A phenylalanine in a loop, with an arginine-bearing helix and a second aromatic ring nearby, marked the binding site on this target, a bacterial exonuclease domain-containing protein. The binder was a helical miniprotein of 81 residues. All structures and binding effects here were predicted by computation, and none should be taken as an experimental result.

Target sequence: MQDFAAIDFETANFERSSVCSVGVVIVRGGEIVDSFYSLIQPEPNYYQWRCTQVHGLTREDTDKAPVFSEVWKQIEPLIEGLPLVAHNAPFDKGCLRACLMTYQMDYLDYEFFDTLKAARRILPHLPNHQLQTVAAACGYDLTNHHHALADAEACAWIAKEIL

Starting binder: QVDLDSSLSSEAKEALEMFQEMAEDQDVDEEIVEKFAKALREFEKKNGGKFNVEKFAEEFAKEVGAEDNADINFFLQFLVK

Structure prediction before any mutation:
């Protein structure tokens, strides 16, 4: 895939709308040309400790961060006209839809492509298809896994190779 | 509250504990928690005591149906991520 935006959300709790960080990596002509990262004040604004265990973010980190609607307005011009790519795309698509509904924003028919689904088809022999494993098979060393920007970059690397 | 099965792998025990915490948080029916625990035991039994979170999540989602509970489907996506 030559032109796309890789996206990764982290969530504060088990509600789909509770995004607490986002990473976006823009690929044009097969090259990474831009990136975006922001913390997000989640809605509802509480942290399930299992989620913090995964990504290290707490309420203290995000309590002063902008809300989703403010952050998405910054992302919209960067991704305009591009398909979106995510690892396990149903997760990120579900988060996006829930956030847009929560803030009464227009849902543009964002086209999602899934690197997890593609990796299962193209690399079926891997022991698993988690982001780190697939990224390593594509020659990318993901060292800061569960940071939204690092994960979005790994996803972009995978998508350049197999999508 | 739920008696941990000593035959489960540490990964499967962790997945069960996470599901129990989500179930308390989202007020999920105890019967569904028992289905999750049973599915974990059956999955590891037929897979030689090994846990593959991706395959387990697919099998459990089919067992409970896509429309059975949106919170459960989201948890399974979280577990795979």
């Amino acid at each position: 895939m030559q032109d796309f935006a890789a996206i990764d959300f982290e969530t504060a709790n088990f509600e789909r709308s509770s995004v607490c960080s986002v990473g976006v990596v823009i690929v044009r002509g097969g090259e990474i040309v831009d990136s975006f990262y922001s913390l997000i004040q989640p809605e509802p604004n509480y942290y399930q400790w299992r989620c913090t265990q995964v990504h290290g973010l707490t309420r203290e980190d995000t309590d002063k961060a902008p809300v989703f609607s403010e952050v998405w307005k910054q992302i919209e011009p960067l991704i305009e006209g591009l398909p979106l790519v995510a690892h396990n795309a149903p997760f990120d698509k579900g988060c996006l839809r829930a956030c847009l509904m929560t803030y009464q924003m227009d849902y543009l028919d964002y086209e999602f492509f899934d690197t997890l689904k593609a990796a299962r088809r193209i690399l079926p022999h891997l022991p698993n298809h988690q982001l780190q494993t697939v990224a390593a098979a594509c020659g990318y060393d993901l060292t800061n896994h569960h940071h939204a920007l690092a994960d979005a970059e790994a996803c972009a690397w995978i998508a350049k190779e197999i999508l | 509250q739920v008696d941990l099965d000593s035959s489960l792998s540490s990964e499967a025990k962790e997945a069960l504990e996470m599901f129990q915490e989500m179930a308390e948080d989202q007020d999920v029916d105890e019967e569904i928690v028992e289905k999750f625990a049973k599915a974990l035991r059956e999955f590891e039994k037929k897979n030689g005591g090994k846990f593959n979170v991706e395959k387990f999540a697919e099998e459990f989602a089919k067992e409970v149906g896509a429309e059975d509970n949106a919170d459960i489907n989201f948890f399974l996506q979280f577990l795979v991520k």

That loop residue was the target's Phe14, and the binder met it with Met22 on helix 1 and Phe74, Phe75 and Phe78 on helix 4. Glutamates on helix 1 paired with the target's Arg50, while the binder's terminal Lys81 reached the target's Asp8. Every swap below was made in the binder, starting from the working design, the best so far.

In round 1, p.Glu17Met + p.Asn52Glu + p.Glu54Gln + p.Phe75Tyr was predicted to perform on par with the starting design, which was retained. The neutral replacements at 17 and 54 gave up salt bridges to the target's Arg50 and Arg120, Glu52 found no steady partner, and Tyr75 only grazed the target's Phe14. A new bridge from the binder's Asp71 to the target's Arg16 may have offset these losses.

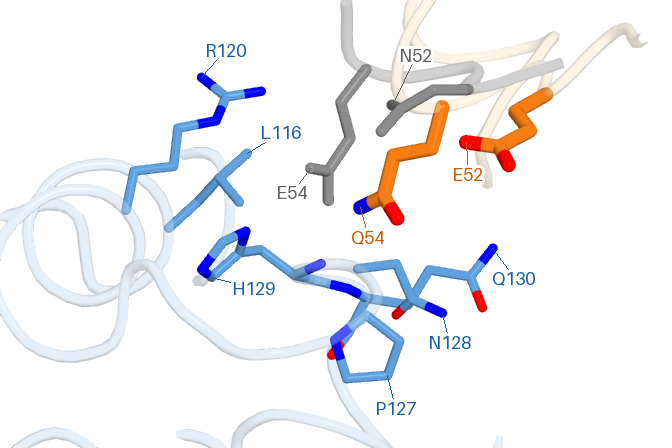
The binder's p.Glu54Gln and p.Asn52Glu near the target's Arg120, Pro127 and His129, with old side chains gray, new ones orange and target residues blue. The close-ups each come from a single predicted structure, whose polar contacts are dashed; the text follows the consensus of the predictions, so the two can differ.

Round 2 brought p.Glu14Asn + p.Glu21Asp + p.Phe74Tyr + p.Lys81Glu, which was expected to weaken binding and was dropped. The variant could not be placed reliably on the target, so only the old contacts offered clues. Asn14 removed a charge that had paired with the target's Arg50, and Glu81 put an acid where lysine had bridged the target's Asp8, plausibly causing repulsion.

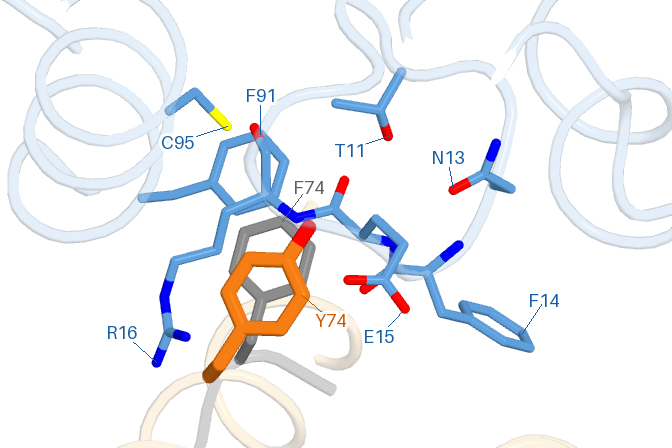
The binder's p.Phe74Tyr among the target's Phe14, Arg16, Phe91 and Cys95.

With p.Asp25Asn + p.Gln77Lys in round 3, predicted affinity fell below that of the working design, which stayed. Again no dependable bound arrangement emerged. Asp25 had only brushed the target, whereas Gln77 had rested against its Pro90 and Phe91. A long, charged lysine may have fitted poorly there, though the swaps were not tested separately.

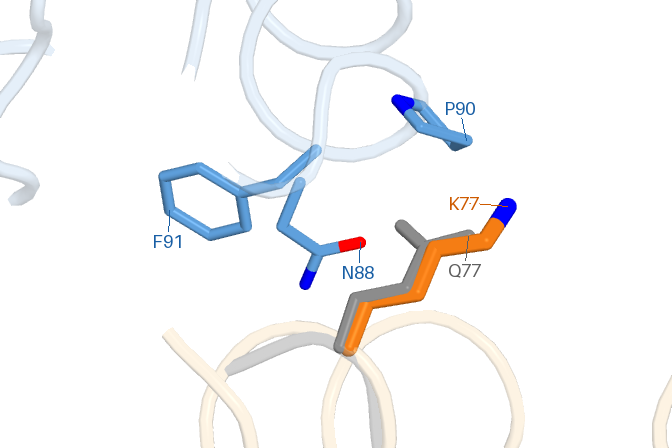
The binder's p.Gln77Lys beside the target's Asn88, Pro90 and Phe91.

Round 4 tested p.Met22Phe alone, which was computed to be favorable for binding and entered the working design. Both side chains lay against the target's Phe14, but a rigid ring probably matched that aromatic surface better than a flexible methionine. The binder's Asp25 also settled against Phe14, and its Phe74 reached the target's Glu15.

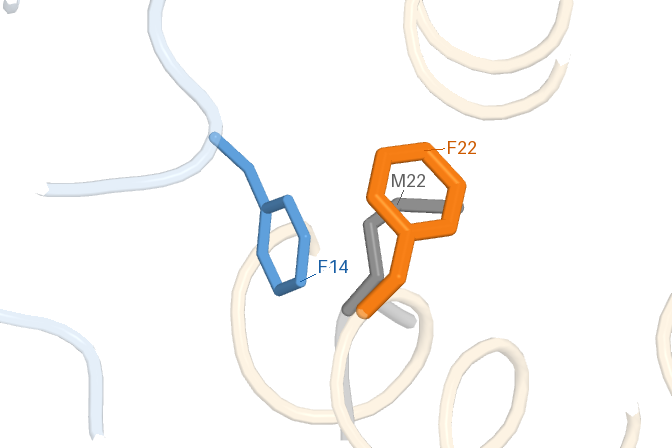
The binder's p.Met22Phe next to the target's Phe14.

In round 5, p.Glu14Thr + p.Lys55Ser + p.Ala70Arg + p.Phe74Leu left a much weaker predicted binder and was discarded. No convincing complex was obtained. The binder's Glu14 and Lys55 had been marginal, but its Phe74 had sat among the target's Phe14, Glu15, Arg16, Phe91 and Cys95. Leucine may have underfilled that space, and Arg70 may have repelled the target's Arg16.

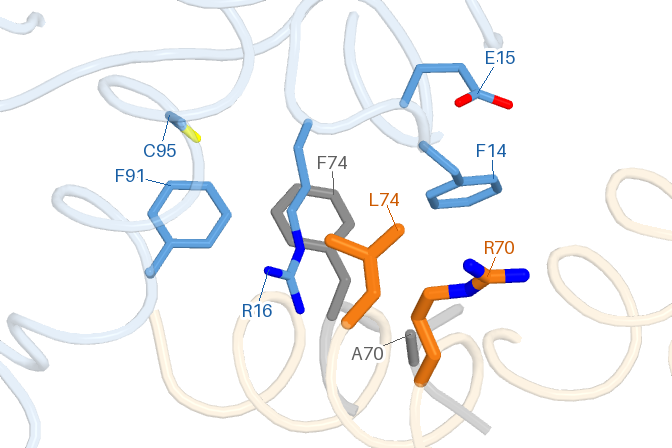
The binder's p.Phe74Leu and p.Ala70Arg near the target's Phe14, Arg16 and Phe91.

The round 6 variant, p.Gln26Met + p.Gln77Asp, outperformed the working design in the predictions and replaced it. Met26 traded a hydrogen bond to the target's Glu15 for packing against both Glu15 and Phe14, plausibly extending the nonpolar cover over the ring. Asp77 lost touch with the target's Pro90 but kept the contact with Phe91 and the hydrogen bond from its own backbone to Asn88. Salt bridges to the target's Arg16 and Arg50 also appeared, while one to Arg120 was lost.

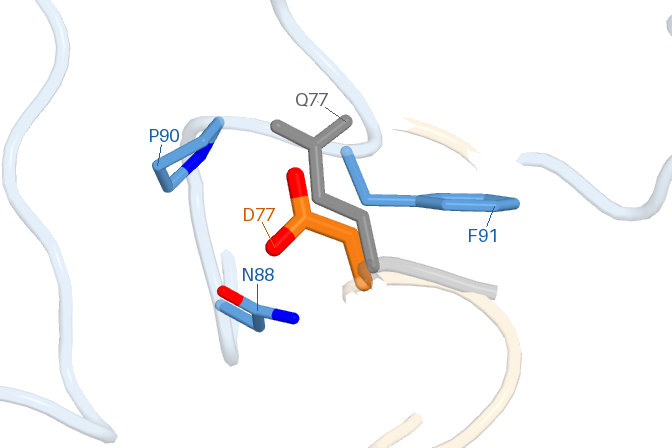
The binder's p.Gln77Asp beside the target's Asn88, Pro90 and Phe91.

Round 7's p.Ala37Leu was expected to leave binding about unchanged and was not kept. Neither side chain at this helix 2 position touched the target consistently, so the added bulk apparently had nothing to grip.

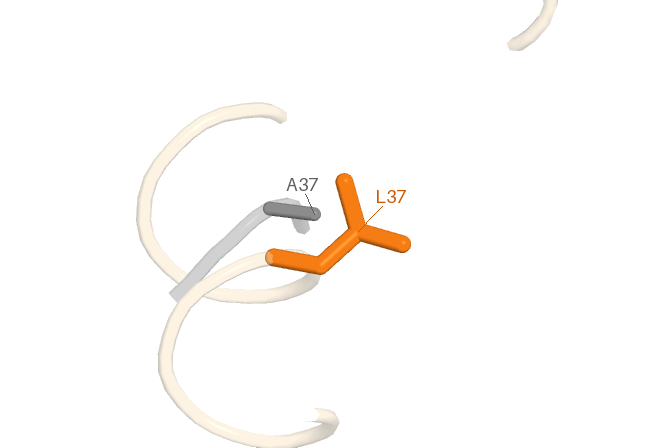
The binder's p.Ala37Leu, with no target residue close enough to be drawn.

For p.Asp25Ala in round 8, modelled affinity was lower, and the working design stood. Aspartate had leaned on the target's Phe14, while alanine scarcely reached Phe14 or Gln48. Contacts gained elsewhere did not compensate, suggesting that this position needed more reach than a methyl group offered.

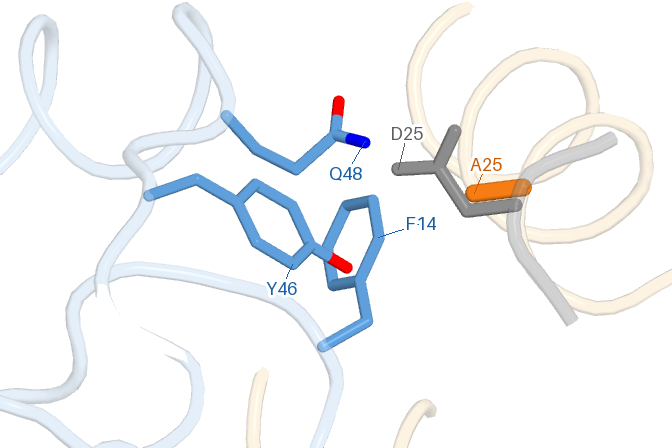
The binder's p.Asp25Ala near the target's Phe14, Tyr46 and Gln48.

In round 9, p.Glu21Lys + p.Val53Ala was predicted to be strongly unfavorable for binding and was set aside. Glu21 had lain along the target's Trp49 and Arg50, forming a salt bridge with the latter. Lysine turned instead toward the target's Phe14 and Gln48, and the binder's Asp25 and Met26 lost their hold on Phe14. Position 53 had no steady contact either way, making the charge reversal the likelier cause.

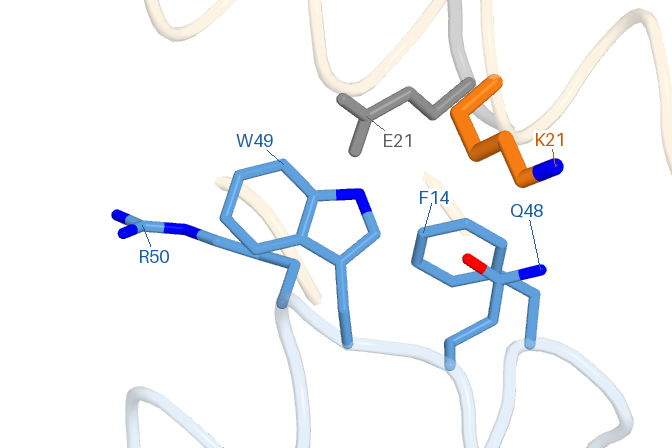
The binder's p.Glu21Lys among the target's Phe14, Gln48, Trp49 and Arg50.

Round 10's p.Glu14Arg + p.Met26Tyr + p.Phe74Tyr + p.Asp77Gln made the binder far weaker by prediction and was not adopted. Arg14 replaced a salt bridge to the target's Arg50 with a glancing contact between like charges, and Tyr74 no longer touched the target's Cys95. Yet Tyr26 added hydrogen bonds to the target's Phe14 backbone and Glu15, and Gln77 regained the target's Pro90. The contacts therefore only partly explained so large a drop.

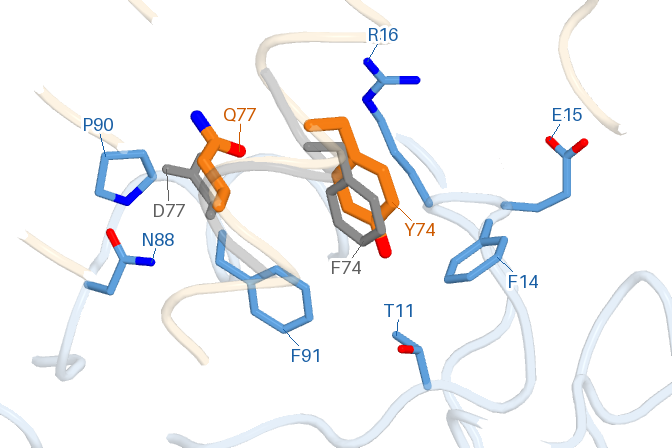
The binder's p.Phe74Tyr and p.Asp77Gln near the target's Phe14, Arg16, Asn88 and Phe91.

In round 11, p.Glu21Asp + p.Asp25Gln + p.Glu58Gln + p.Phe78Trp was computed to perform better and became the working design. Asp21 preserved the bridge to the target's Arg50. The longer Gln25 hydrogen-bonded to the target's Asn13 and the backbone of Phe14, and Gln58 came to rest on its Arg120. Trp78 kept the target's Phe14, Cys51 and Phe91 while extending to Arg50, as though there had been room for a larger ring. No swap could be credited alone.

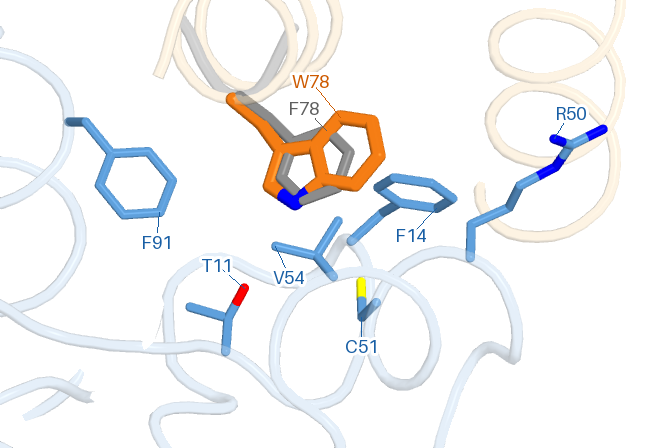
The binder's p.Phe78Trp among the target's Phe14, Arg50, Cys51, Val54 and Phe91.

Round 12 introduced p.Asp5Ser + p.Met18Thr + p.Lys62Asp + p.Lys81Arg, which was expected to strengthen binding and was carried forward. Positions 5 and 62 lay off the interface, while Thr18 added a hydrogen bond to the target's Arg50. Lys81 had bridged the target's Asp8 and Asp92; arginine also engaged Glu10 and the backbone of Phe9. Its broad guanidinium group can donate hydrogen bonds in several directions, which plausibly suited this acidic pocket.

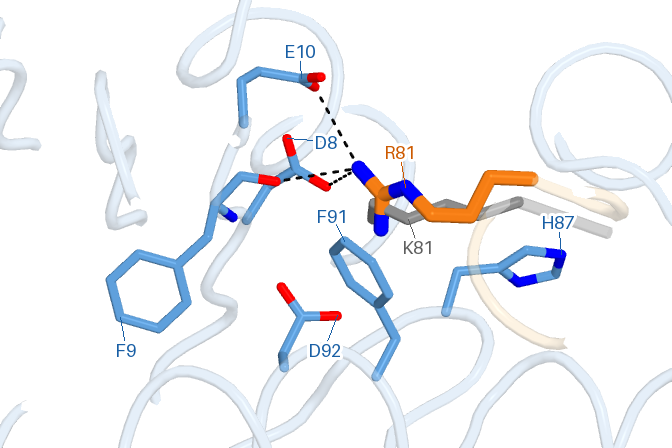
The binder's p.Lys81Arg near the target's Asp8, Phe9, Glu10 and Asp92.

With p.Ala70Leu + p.Phe75Leu + p.Asp77Asn + p.Arg81Gln in round 13, predicted affinity was far lower, so the working design remained. Leu70 pressed on the target's Arg16, Leu75 still met its Phe14, and Asn77 kept the backbone hydrogen bond to its Asn88. Neutral Gln81, however, lost all the salt bridges in the acidic pocket and retained only the target's Phe91, probably the main cost.

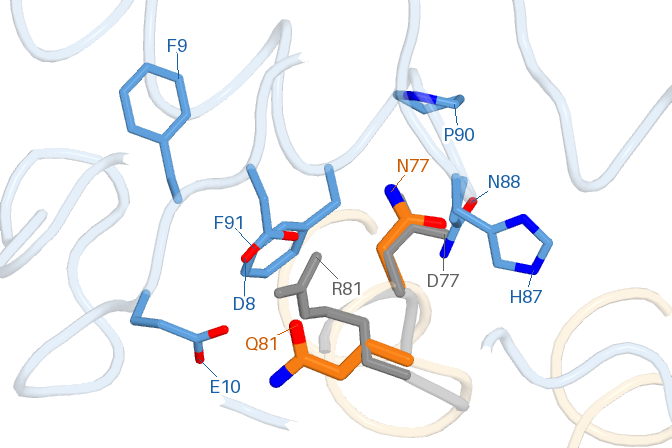
The binder's p.Arg81Gln and p.Asp77Asn near the target's Asp8, Glu10, Asn88 and Phe91.

In round 14, p.Leu40Met + p.Arg81Lys was modelled as unfavorable for binding and was dropped. Position 40 made no lasting target contact in either form. Lysine held the target's Asp8 and Asp92 but let go of Glu10 and the Phe9 backbone, suggesting that positive charge alone did not reproduce arginine's fit.

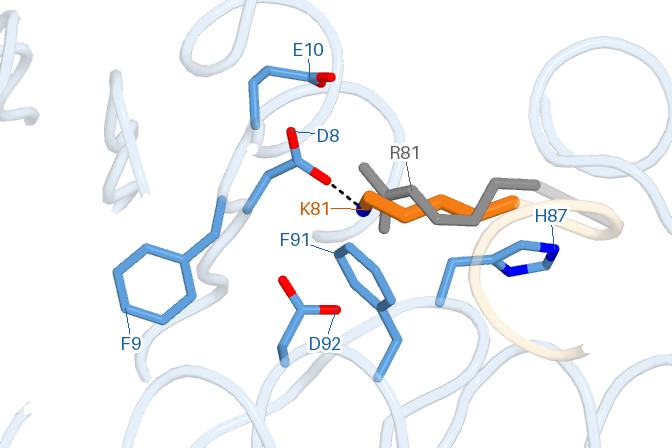
The binder's p.Arg81Lys facing the target's Asp8, Glu10 and Asp92.

Round 15's p.Ala70Pro + p.Arg81Lys left a weaker predicted binder and was not retained. Pro70 made a backbone hydrogen bond to the target's Arg16, which alanine had only skimmed, while Lys81 lost the same contacts as before. A decline with different accompanying swaps pointed to the lysine, although it was never tested alone.

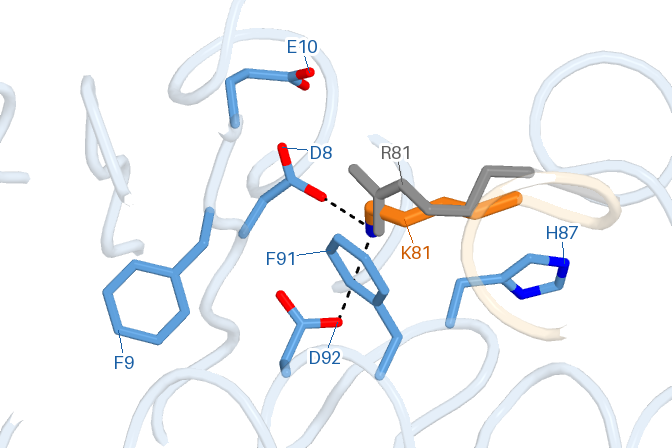
The binder's p.Arg81Lys beside the target's Asp8, Phe9, Glu10 and Phe91.

The best design overall came from round 12 and included the swaps from rounds 4, 6 and 11. It was predicted to bind far better than the start, with a confidently modelled interface.

Final binder: QVDLSSSLSSEAKEALETFQDFAEQMDVDEEIVEKFAKALREFEKKNGGKFNVEKFAQEFADEVGAEDNADINFFLDWLVR

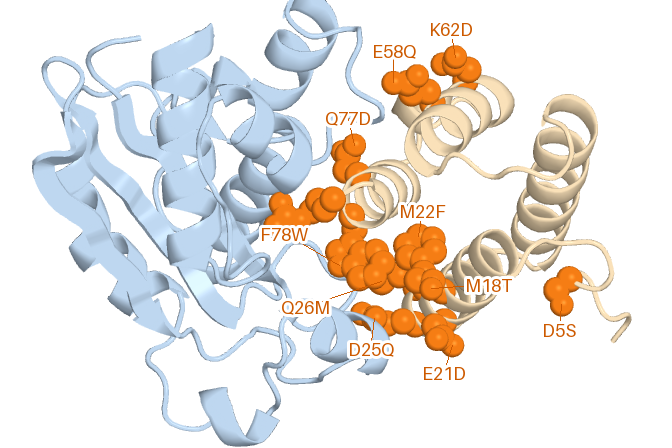
The whole final complex, with the target pale blue, the binder pale orange and side chains that differ from the start shown as orange spheres.

The predictions favored a binder that enclosed the target's Phe14 with Phe22, Met26, Phe74, Phe75 and Trp78, with the rings at 74 and 78 also covering the target's Phe91. At that cluster's edge, position 25 was best served by a polar side chain with reach, such as glutamine, and position 77 by aspartate. The target's arginines were met by binder acids: Glu17 and Asp21, helped by Thr18, at Arg50, Glu54 at Arg120, and Asp71 at Arg16. The acidic pocket of the target's Asp8, Glu10 and Asp92 favored arginine at 81.

The predictions argued against positive charges facing the target's Arg50, alanine at 25, and neutral or acidic residues at 81, where even lysine appeared second best. Variants replacing the binder's Phe74 also fared poorly, although they always carried other swaps. Of the adopted changes, only p.Met22Phe had its predicted benefit shown in isolation.